# Antibody Fv replacements against a Flavobacteriales acid protease

Target, an acid protease from Flavobacteriales: MSLSIYEQDPFIIKCSILKTKHLTCKISINGVEGLFLVDSGASNSCIEIESEKKFKLDKYKKSYSASGAAKEKFDVLKSKKVEISHEKIVVEKLNFLLIDMKPINTAINESESIIVDGILGADFLVKKKVVLDYKKLTMTF

Starting Fv, numbered sequentially along each chain: VH: EVQLVESGGGLVQPGGSLRLSCAASGFTIFNFSIHWVRQAPGKGLEWVASIYEFEGMKYYADSVKGRFTISADTSKNTAYLQMNSLRAEDTAVYYCAREDLLSFAYWGQGTLVTVSS VL: DIQMTQSPSSLSASVGDRVTITCRASQRVDDDDLLAWYQQKPGKAPKLLIYSDDTLHSGVPSRFSGSRSGTDFTLTISSLQPEDFATYYCQQYDVVALFTFGQGTKVEIK

Backbone model:
Amino acid sequence: MSLSIYEQDPFIIKCSILKTKHLTCKISINGVEGLFLVDSGASNSCIEIESEKKFKLDKYKKSYSASGAAKEKFDVLKSKKVEISHEKIVVEKLNFLLIDMKPINTAINESESIIVDGILGADFLVKKKVVLDYKKLTMTF
Amino acid sequence: EVQLVESGGGLVQPGGSLRLSCAASGFTIFNFSIHWVRQAPGKGLEWVASIYEFEGMKYYADSVKGRFTISADTSKNTAYLQMNSLRAEDTAVYYCAREDLLSFAYWGQGTLVTVSS
Amino acid sequence: DIQMTQSPSSLSASVGDRVTITCRASQRVDDDDLLAWYQQKPGKAPKLLIYSDDTLHSGVPSRFSGSRSGTDFTLTISSLQPEDFATYYCQQYDVVALFTFGQGTKVEIK
């Protein structure tokens, strides 16, 4: 076969679009399916902290602090590398920040009746050179 | 068209306070990380702080922690940098920038803050 | 505590020359770190040239390229043009939304 040494069939994930205009897609984390928001504005990919057992996550002991007002602080943990797959095909390995997704899900619930398990952020999108098609509602890489 | 416009710079005494504004147009700041990056006269770029309202996350450089507070008002599509306990080394042009894909393609023109006795 | 060190701090070159600027991390940050490059002219905001180590930003001339070898990141201008007189900065993303810039490289045309 001599199609091209540079050409691969693109990997395509179908998405849904929220009223907020964010895309969502179903992906599996360590073989467990979840619903993820696709967000190029998020520097890190994230998973709901209370879903650690659900997705069989392991994590580093080091915590990271985010600071707001002088007294406001919350700690963020980072998962060890986990497999991301779609339809049983492993597409990447990625670290996730473990965060409280309740504020995001509350904001979505004002216009939707869905719960997202996490965010695929810029770290994934840049690493895989993802193309988001808001007309076809696809993520291609 | 995506635009960012900084305002609120000026001359202030050491120990004083100043609030900078970053008015955005052509996009909704709720959906993007907004950053402040500063540049002292004749010096390089220094990242200062960021806010991403959708995720409820704020971050600060060590040099400004406890003195500066970043915030946003989504209804005005504007981000703010409250700078307290100002020092001479805070003298700089302050840019706001929009992050996309771990980089900054959109910048304002900057606003000058001078901290001088 | 990652420091980004650019070299050289300044250089002079002629139109048509190949120019190379290196940015070195003081230690490897997490294994997924990616680099961006910016051009800045006096009195202007920085302009994004390259992100994700080697991806050219829209509208940037193809004479600009980026590459990585270990902890060394390189910006290359294959044939220097008069409009390329500027200061160049690298920028690294550290985990948890921490961004670090190199100290800058001033490119002067002879």

All structures and binding outcomes described here came from computation, not experiment.

## VH G56 to A, VL V96 to P

The first candidate combined G to A at position 56 of VH with V to P at position 96 of VL, and was predicted to be beneficial. In CDR-L3, VL P96 retained the valine's contact with target Y64, reached L97 and gained a backbone hydrogen bond to N44. In CDR-H2, VH A56 grazed target S67 to A69, where glycine had made no stable contact. Both replacements restrict backbone motion, which may have steadied the loops. This candidate became the parent, the design to which later replacements were added and compared.

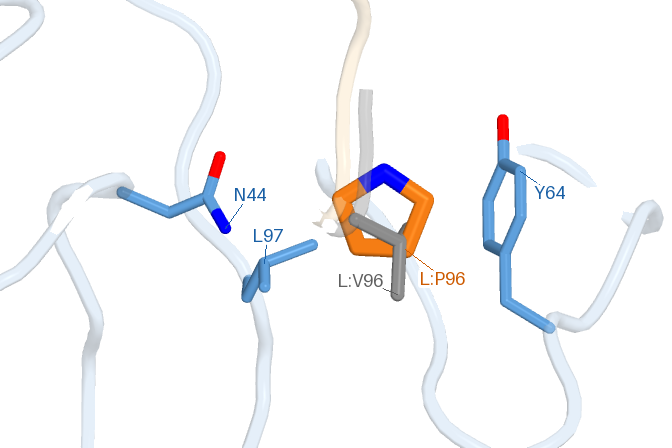
VL V96 to P beside target N44, Y64 and L97, with the old side chain gray, the new one orange and target residues blue. The close-ups each come from a single predicted structure, whose polar contacts are dashed; the discussion ignores those that don't recur across predictions.

## VL V95 to F

V to F at position 95 of VL was expected to enhance affinity. Valine had touched target K78 and L97; phenylalanine kept both and extended to N44 and Y64, although VL P96 lost contact with L97. The larger ring probably filled this partly nonpolar surface more completely. The replacement was retained.

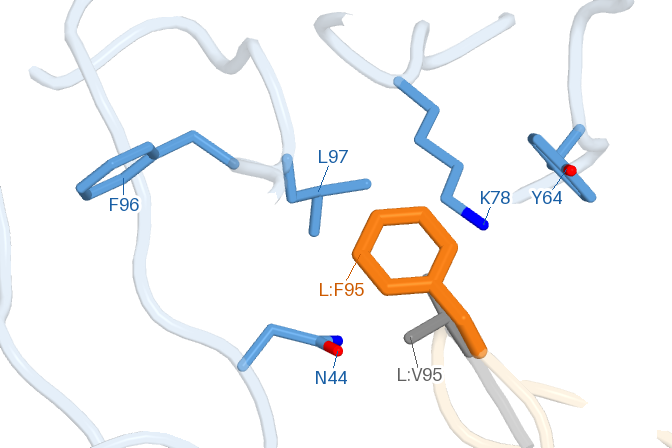
VL V95 to F with target N44, Y64, K78, F96 and L97.

## VH A56 to N, VH K58 to M

A to N at position 56 and K to M at position 58, both in VH, were predicted to be neutral. VH N56 hydrogen-bonded to the backbone of target A69, while VH M58 preserved the backbone bond to target S67 and spread over G68 and A69. Elsewhere, VL S52 lost its hydrogen bond to target V126. The added contacts brought no net gain, and the parent was kept.

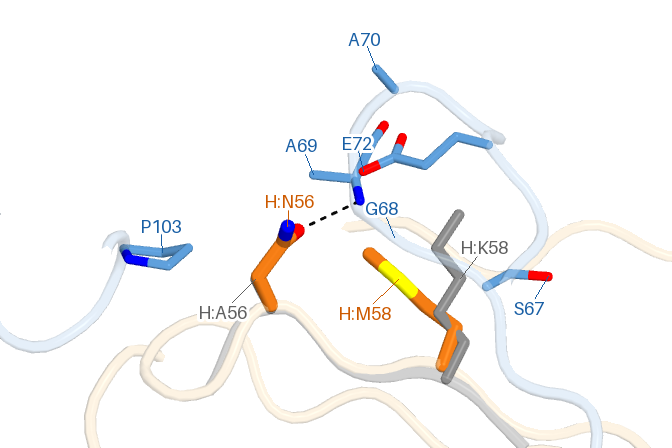
VH A56 to N and K58 to M near target S67, G68, A69 and A70.

## VH L102 to V

The calculation disfavored L to V at position 102 of VH. This CDR-H3 leucine had rested against target S43, A122 and D123, whereas valine reached only A122. The bond from VL S52 to target V126 also disappeared. The shorter side chain apparently left the site underfilled, and leucine was kept.

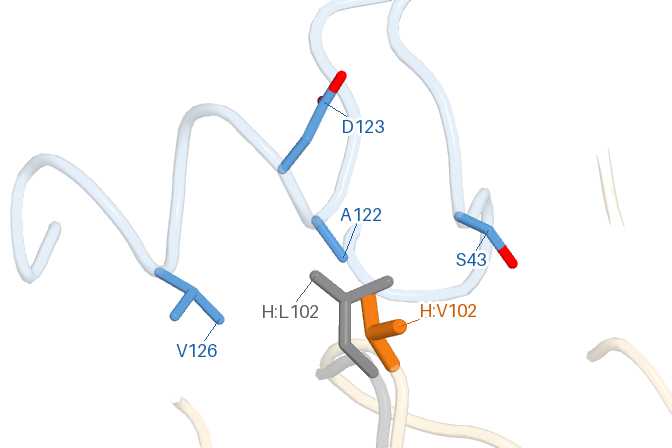
VH L102 to V with target S43, A122, D123 and V126.

## VH F54 to S, VL Y93 to H

Together, F to S at position 54 of VH and Y to H at position 93 of VL had a strongly negative predicted effect. VH F54 had covered a largely hydrophobic patch formed by target H22, L37, I104 and I108, but serine only brushed I104. VL H93 lost the tyrosine's hydrogen bond to target N44 and most of its contact with S43. Uncovering the patch was a plausible cause, although neither replacement was isolated. Both were discarded.

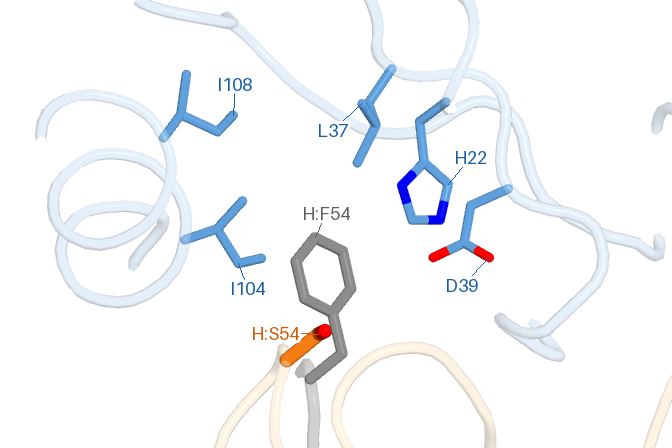
VH F54 to S with target H22, L37, I104 and I108.

## VH A56 to F, VL P96 to L

A to F at position 56 of VH, paired with P to L at position 96 of VL, was expected to reduce affinity. VH F56 formed a backbone bond with target A69 and lay against P103 and I104. VL L96 kept proline's contacts and added target V76 and L97, while VL S52 lost its bond to target V126. These mostly richer contacts did not explain the decline. The parent was unchanged.

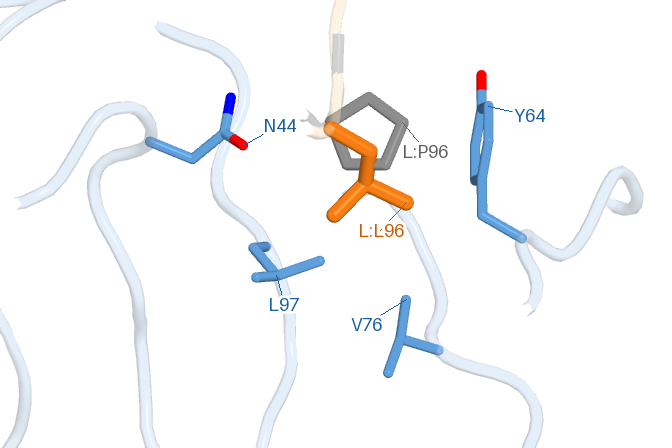
VL P96 to L with target N44, Y64, V76 and L97.

## VL D31 to N, VL D32 to Q

The next candidate carried D to N at position 31 and D to Q at position 32 of VL, with a neutral predicted effect. In CDR-L1, VL Q32 gave up the aspartate's salt bridges to target K81 and K127 and touched D123 instead. VL N31, replacing a residue that scarcely met the target, hydrogen-bonded to the backbone of target N95. Gains and losses may have cancelled, and neither replacement was adopted.

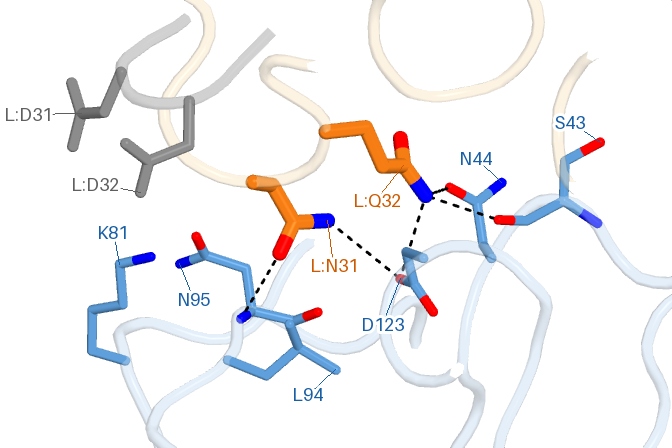
VL D31 to N and D32 to Q near target K81, N95 and D123, with the old binder superposed on the new pose.

## VH F54 to W, VL D30 to S

F to W at position 54 of VH with D to S at position 30 of VL was predicted to be deleterious. Tryptophan still met target H22, L37 and I104 but no longer I108. VL position 30 made no persistent contact before or after. The bulkier ring may have fitted less well, though the lost negative charge could also have mattered. The candidate was dropped.

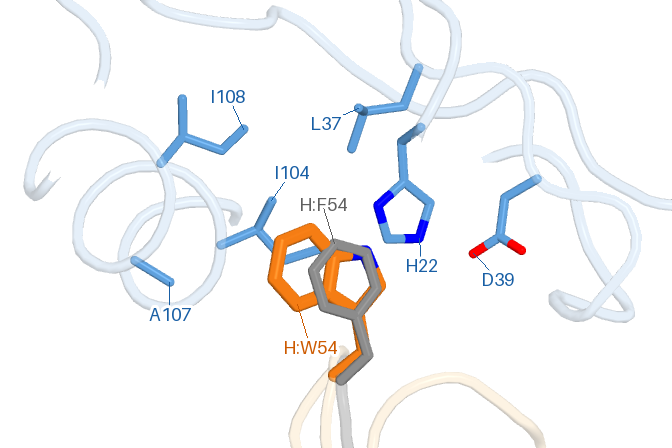
VH F54 to W with target H22, L37, I104 and I108.

## VH Y59 to H, VH L102 to S

In VH, Y to H at position 59 and L to S at position 102 were strongly disfavored by the calculation. VH H59 retained little of the tyrosine's contact with target A66. VH S102 hydrogen-bonded to target S43 but abandoned A122 and D123, and VL D54 lost its salt bridge to target K129. New polar bonding apparently could not make up for the losses, and the parent stood.

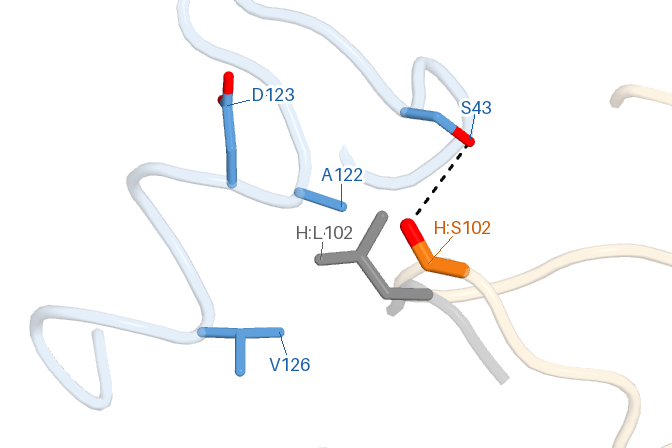
VH L102 to S with target S43, A122, D123 and V126.

## VH F54 to H, VH L102 to F

F to H at position 54 and L to F at position 102 of VH were expected to reduce affinity sharply. The complex could not be modelled reliably, so no new contacts could be assigned. Histidine is more polar than the ring it displaced, and phenylalanine may have crowded the leucine site, but both explanations remained conjectures. Neither replacement was kept.

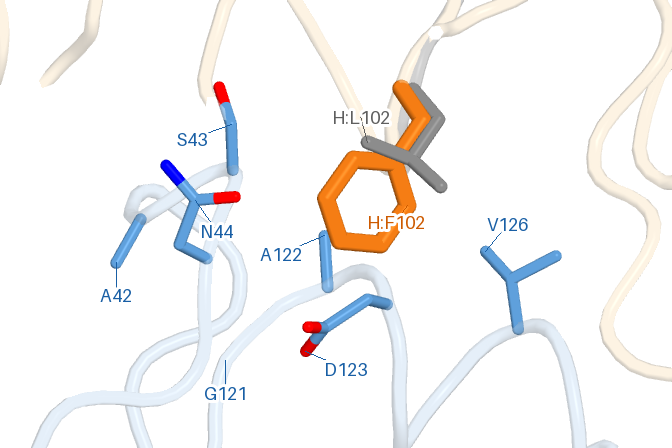
VH L102 to F near target S43, A122 and D123, with the variant superposed on the parent's pose.

## VH E55 to D, VL F95 to Y

The predicted effect was negative for E to D at position 55 of VH combined with F to Y at position 95 of VL. VH D55 remained acidic and touched target I104 but, unlike glutamate, missed I119. VL Y95 gained contact with target N95 and a hydrogen bond to the L97 backbone, yet left Y64. Reduced nonpolar contact at either site may have been responsible. The pair was rejected.

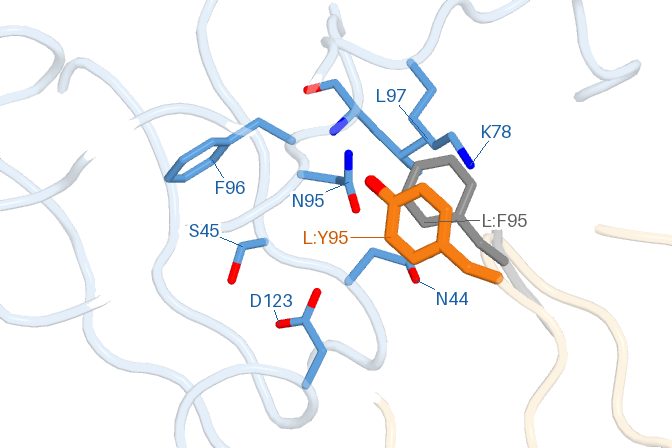
VL F95 to Y with target N44, K78, N95 and L97.

## VH E55 to M, VH M57 to F

E to M at position 55 and M to F at position 57 of VH were predicted to leave affinity essentially unchanged. VH M55 removed a negative charge near target D39 and kept contact with I119, but lost I104. VH F57 added target I99 to the existing F74 contact. Relief from repulsion may have been offset by the lost contact, and the parent was retained.

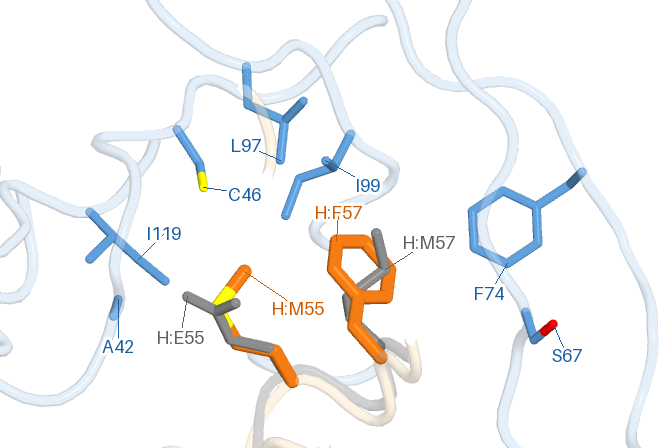
VH E55 to M and M57 to F near target F74, I99 and I119.

## VH E55 to L, VH K58 to A

The calculation favored E to L at position 55 together with K to A at position 58 of VH. Leucine removed the like charge near target D39 while touching both I104 and I119, which neither aspartate nor methionine had done. VH A58 had less contact with target S67 but kept their backbone bond. Hydrogen bonds also appeared from VH S33 to target G41 and from VH A56 to target A69. Leucine plausibly suited its isoleucine neighbors, though its contribution was not isolated. This candidate became the parent.

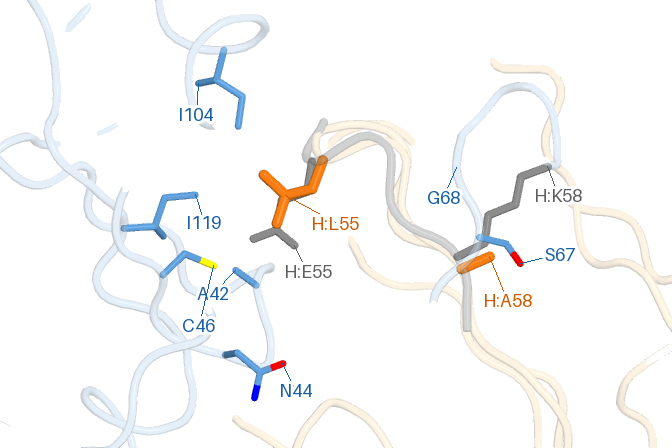
VH E55 to L and K58 to A near target S67, I104 and I119.

## VH Y52 to W, VL F95 to R

Y to W at position 52 of VH with F to R at position 95 of VL was predicted to be strongly deleterious. Lacking the tyrosine hydroxyl, VH W52 lost the hydrogen bond to target D39 and contacted only A42 and I119. VL R95 formed a salt bridge with target D123 and hydrogen bonds to N44 and N95, but surrendered the ring's contacts with Y64, K78, F96 and L97. Either loss could have outweighed the new bonds, and both replacements were discarded.

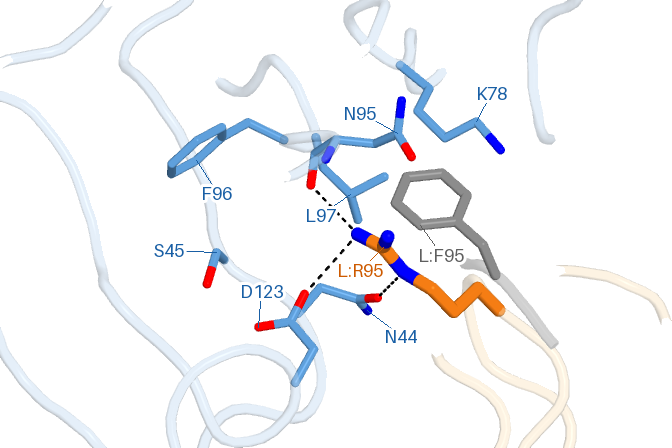
VL F95 to R with target N44, N95, L97 and D123.

## VH N31 to D, VH S33 to T

N to D at position 31 and S to T at position 33 of VH had a positive predicted effect. In CDR-H1, VH T33 preserved the hydrogen bond to the target G41 backbone. VH D31 lay at the fringe of target G41, as asparagine had, and also brushed D39. Such similar contacts left the gain unexplained. Both replacements were carried forward.

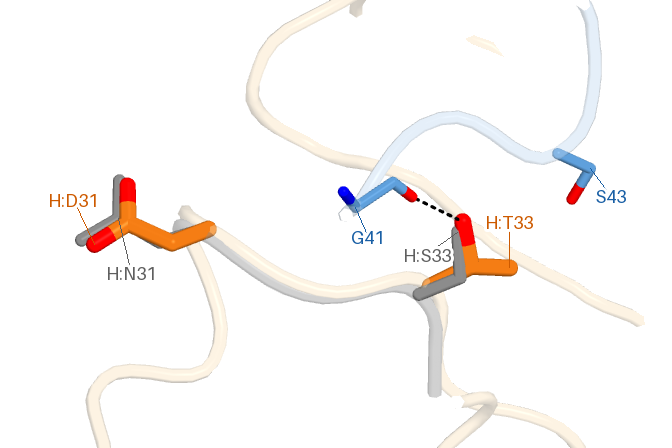
VH N31 to D and S33 to T near target G41 and S43.

## VL Y93 to T

Y to T at position 93 of VL was predicted to be neutral. Threonine lost the tyrosine's contacts with target S43 and N44, while the backbone bond to N44 shifted from VL P96 to VL A97. The tyrosine thus seemed dispensable, suggesting that VH F54 to S had contributed more to the earlier decline than VL Y93 to H. The parent was kept.

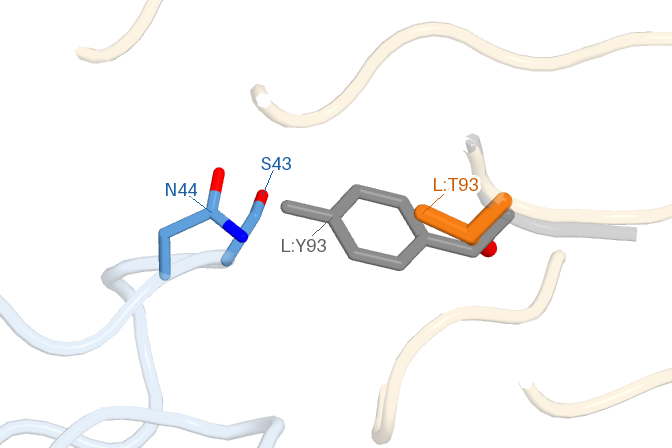
VL Y93 to T with target S43 and N44.

## Final design and target preferences

The best design was strongly favored over the starting Fv and had a confidently modelled interface. It carried VH D31, T33, L55, A56 and A58, and VL F95 and P96.

Final sequence: VH: EVQLVESGGGLVQPGGSLRLSCAASGFTIFDFTIHWVRQAPGKGLEWVASIYEFLAMAYYADSVKGRFTISADTSKNTAYLQMNSLRAEDTAVYYCAREDLLSFAYWGQGTLVTVSS VL: DIQMTQSPSSLSASVGDRVTITCRASQRVDDDDLLAWYQQKPGKAPKLLIYSDDTLHSGVPSRFSGSRSGTDFTLTISSLQPEDFATYYCQQYDFPALFTFGQGTKVEIK

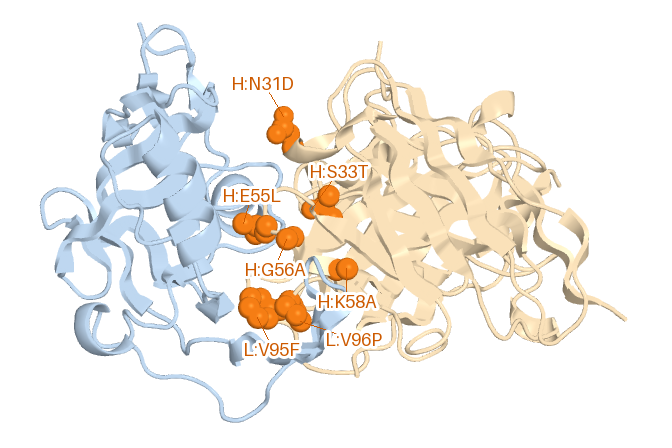
The final complex, with the target pale blue, the binder pale orange and side chains differing from the start as orange spheres.

The predictions favored well-fitted nonpolar side chains. Single replacements supported phenylalanine at VL 95, against target Y64, K78 and L97, and leucine at VH 102, against target S43, A122 and D123. Paired replacements pointed to phenylalanine at VH 54 and leucine at VH 55 for the target patch around L37, I104 and I119, and to proline at VL 96.

The favored design also held hydrogen bonds from VH Y52 to target D39, VH T33 to target G41 and the VH 58 backbone to target S67. Acidic VL residues met target K81, K127 and K129, although VL D32, like VL Y93, appeared replaceable. The calculations argued against shrinking VH L102, placing polar side chains at VH 54 or VL 95, keeping an acid at VH 55, or adding bulk merely to gain contacts.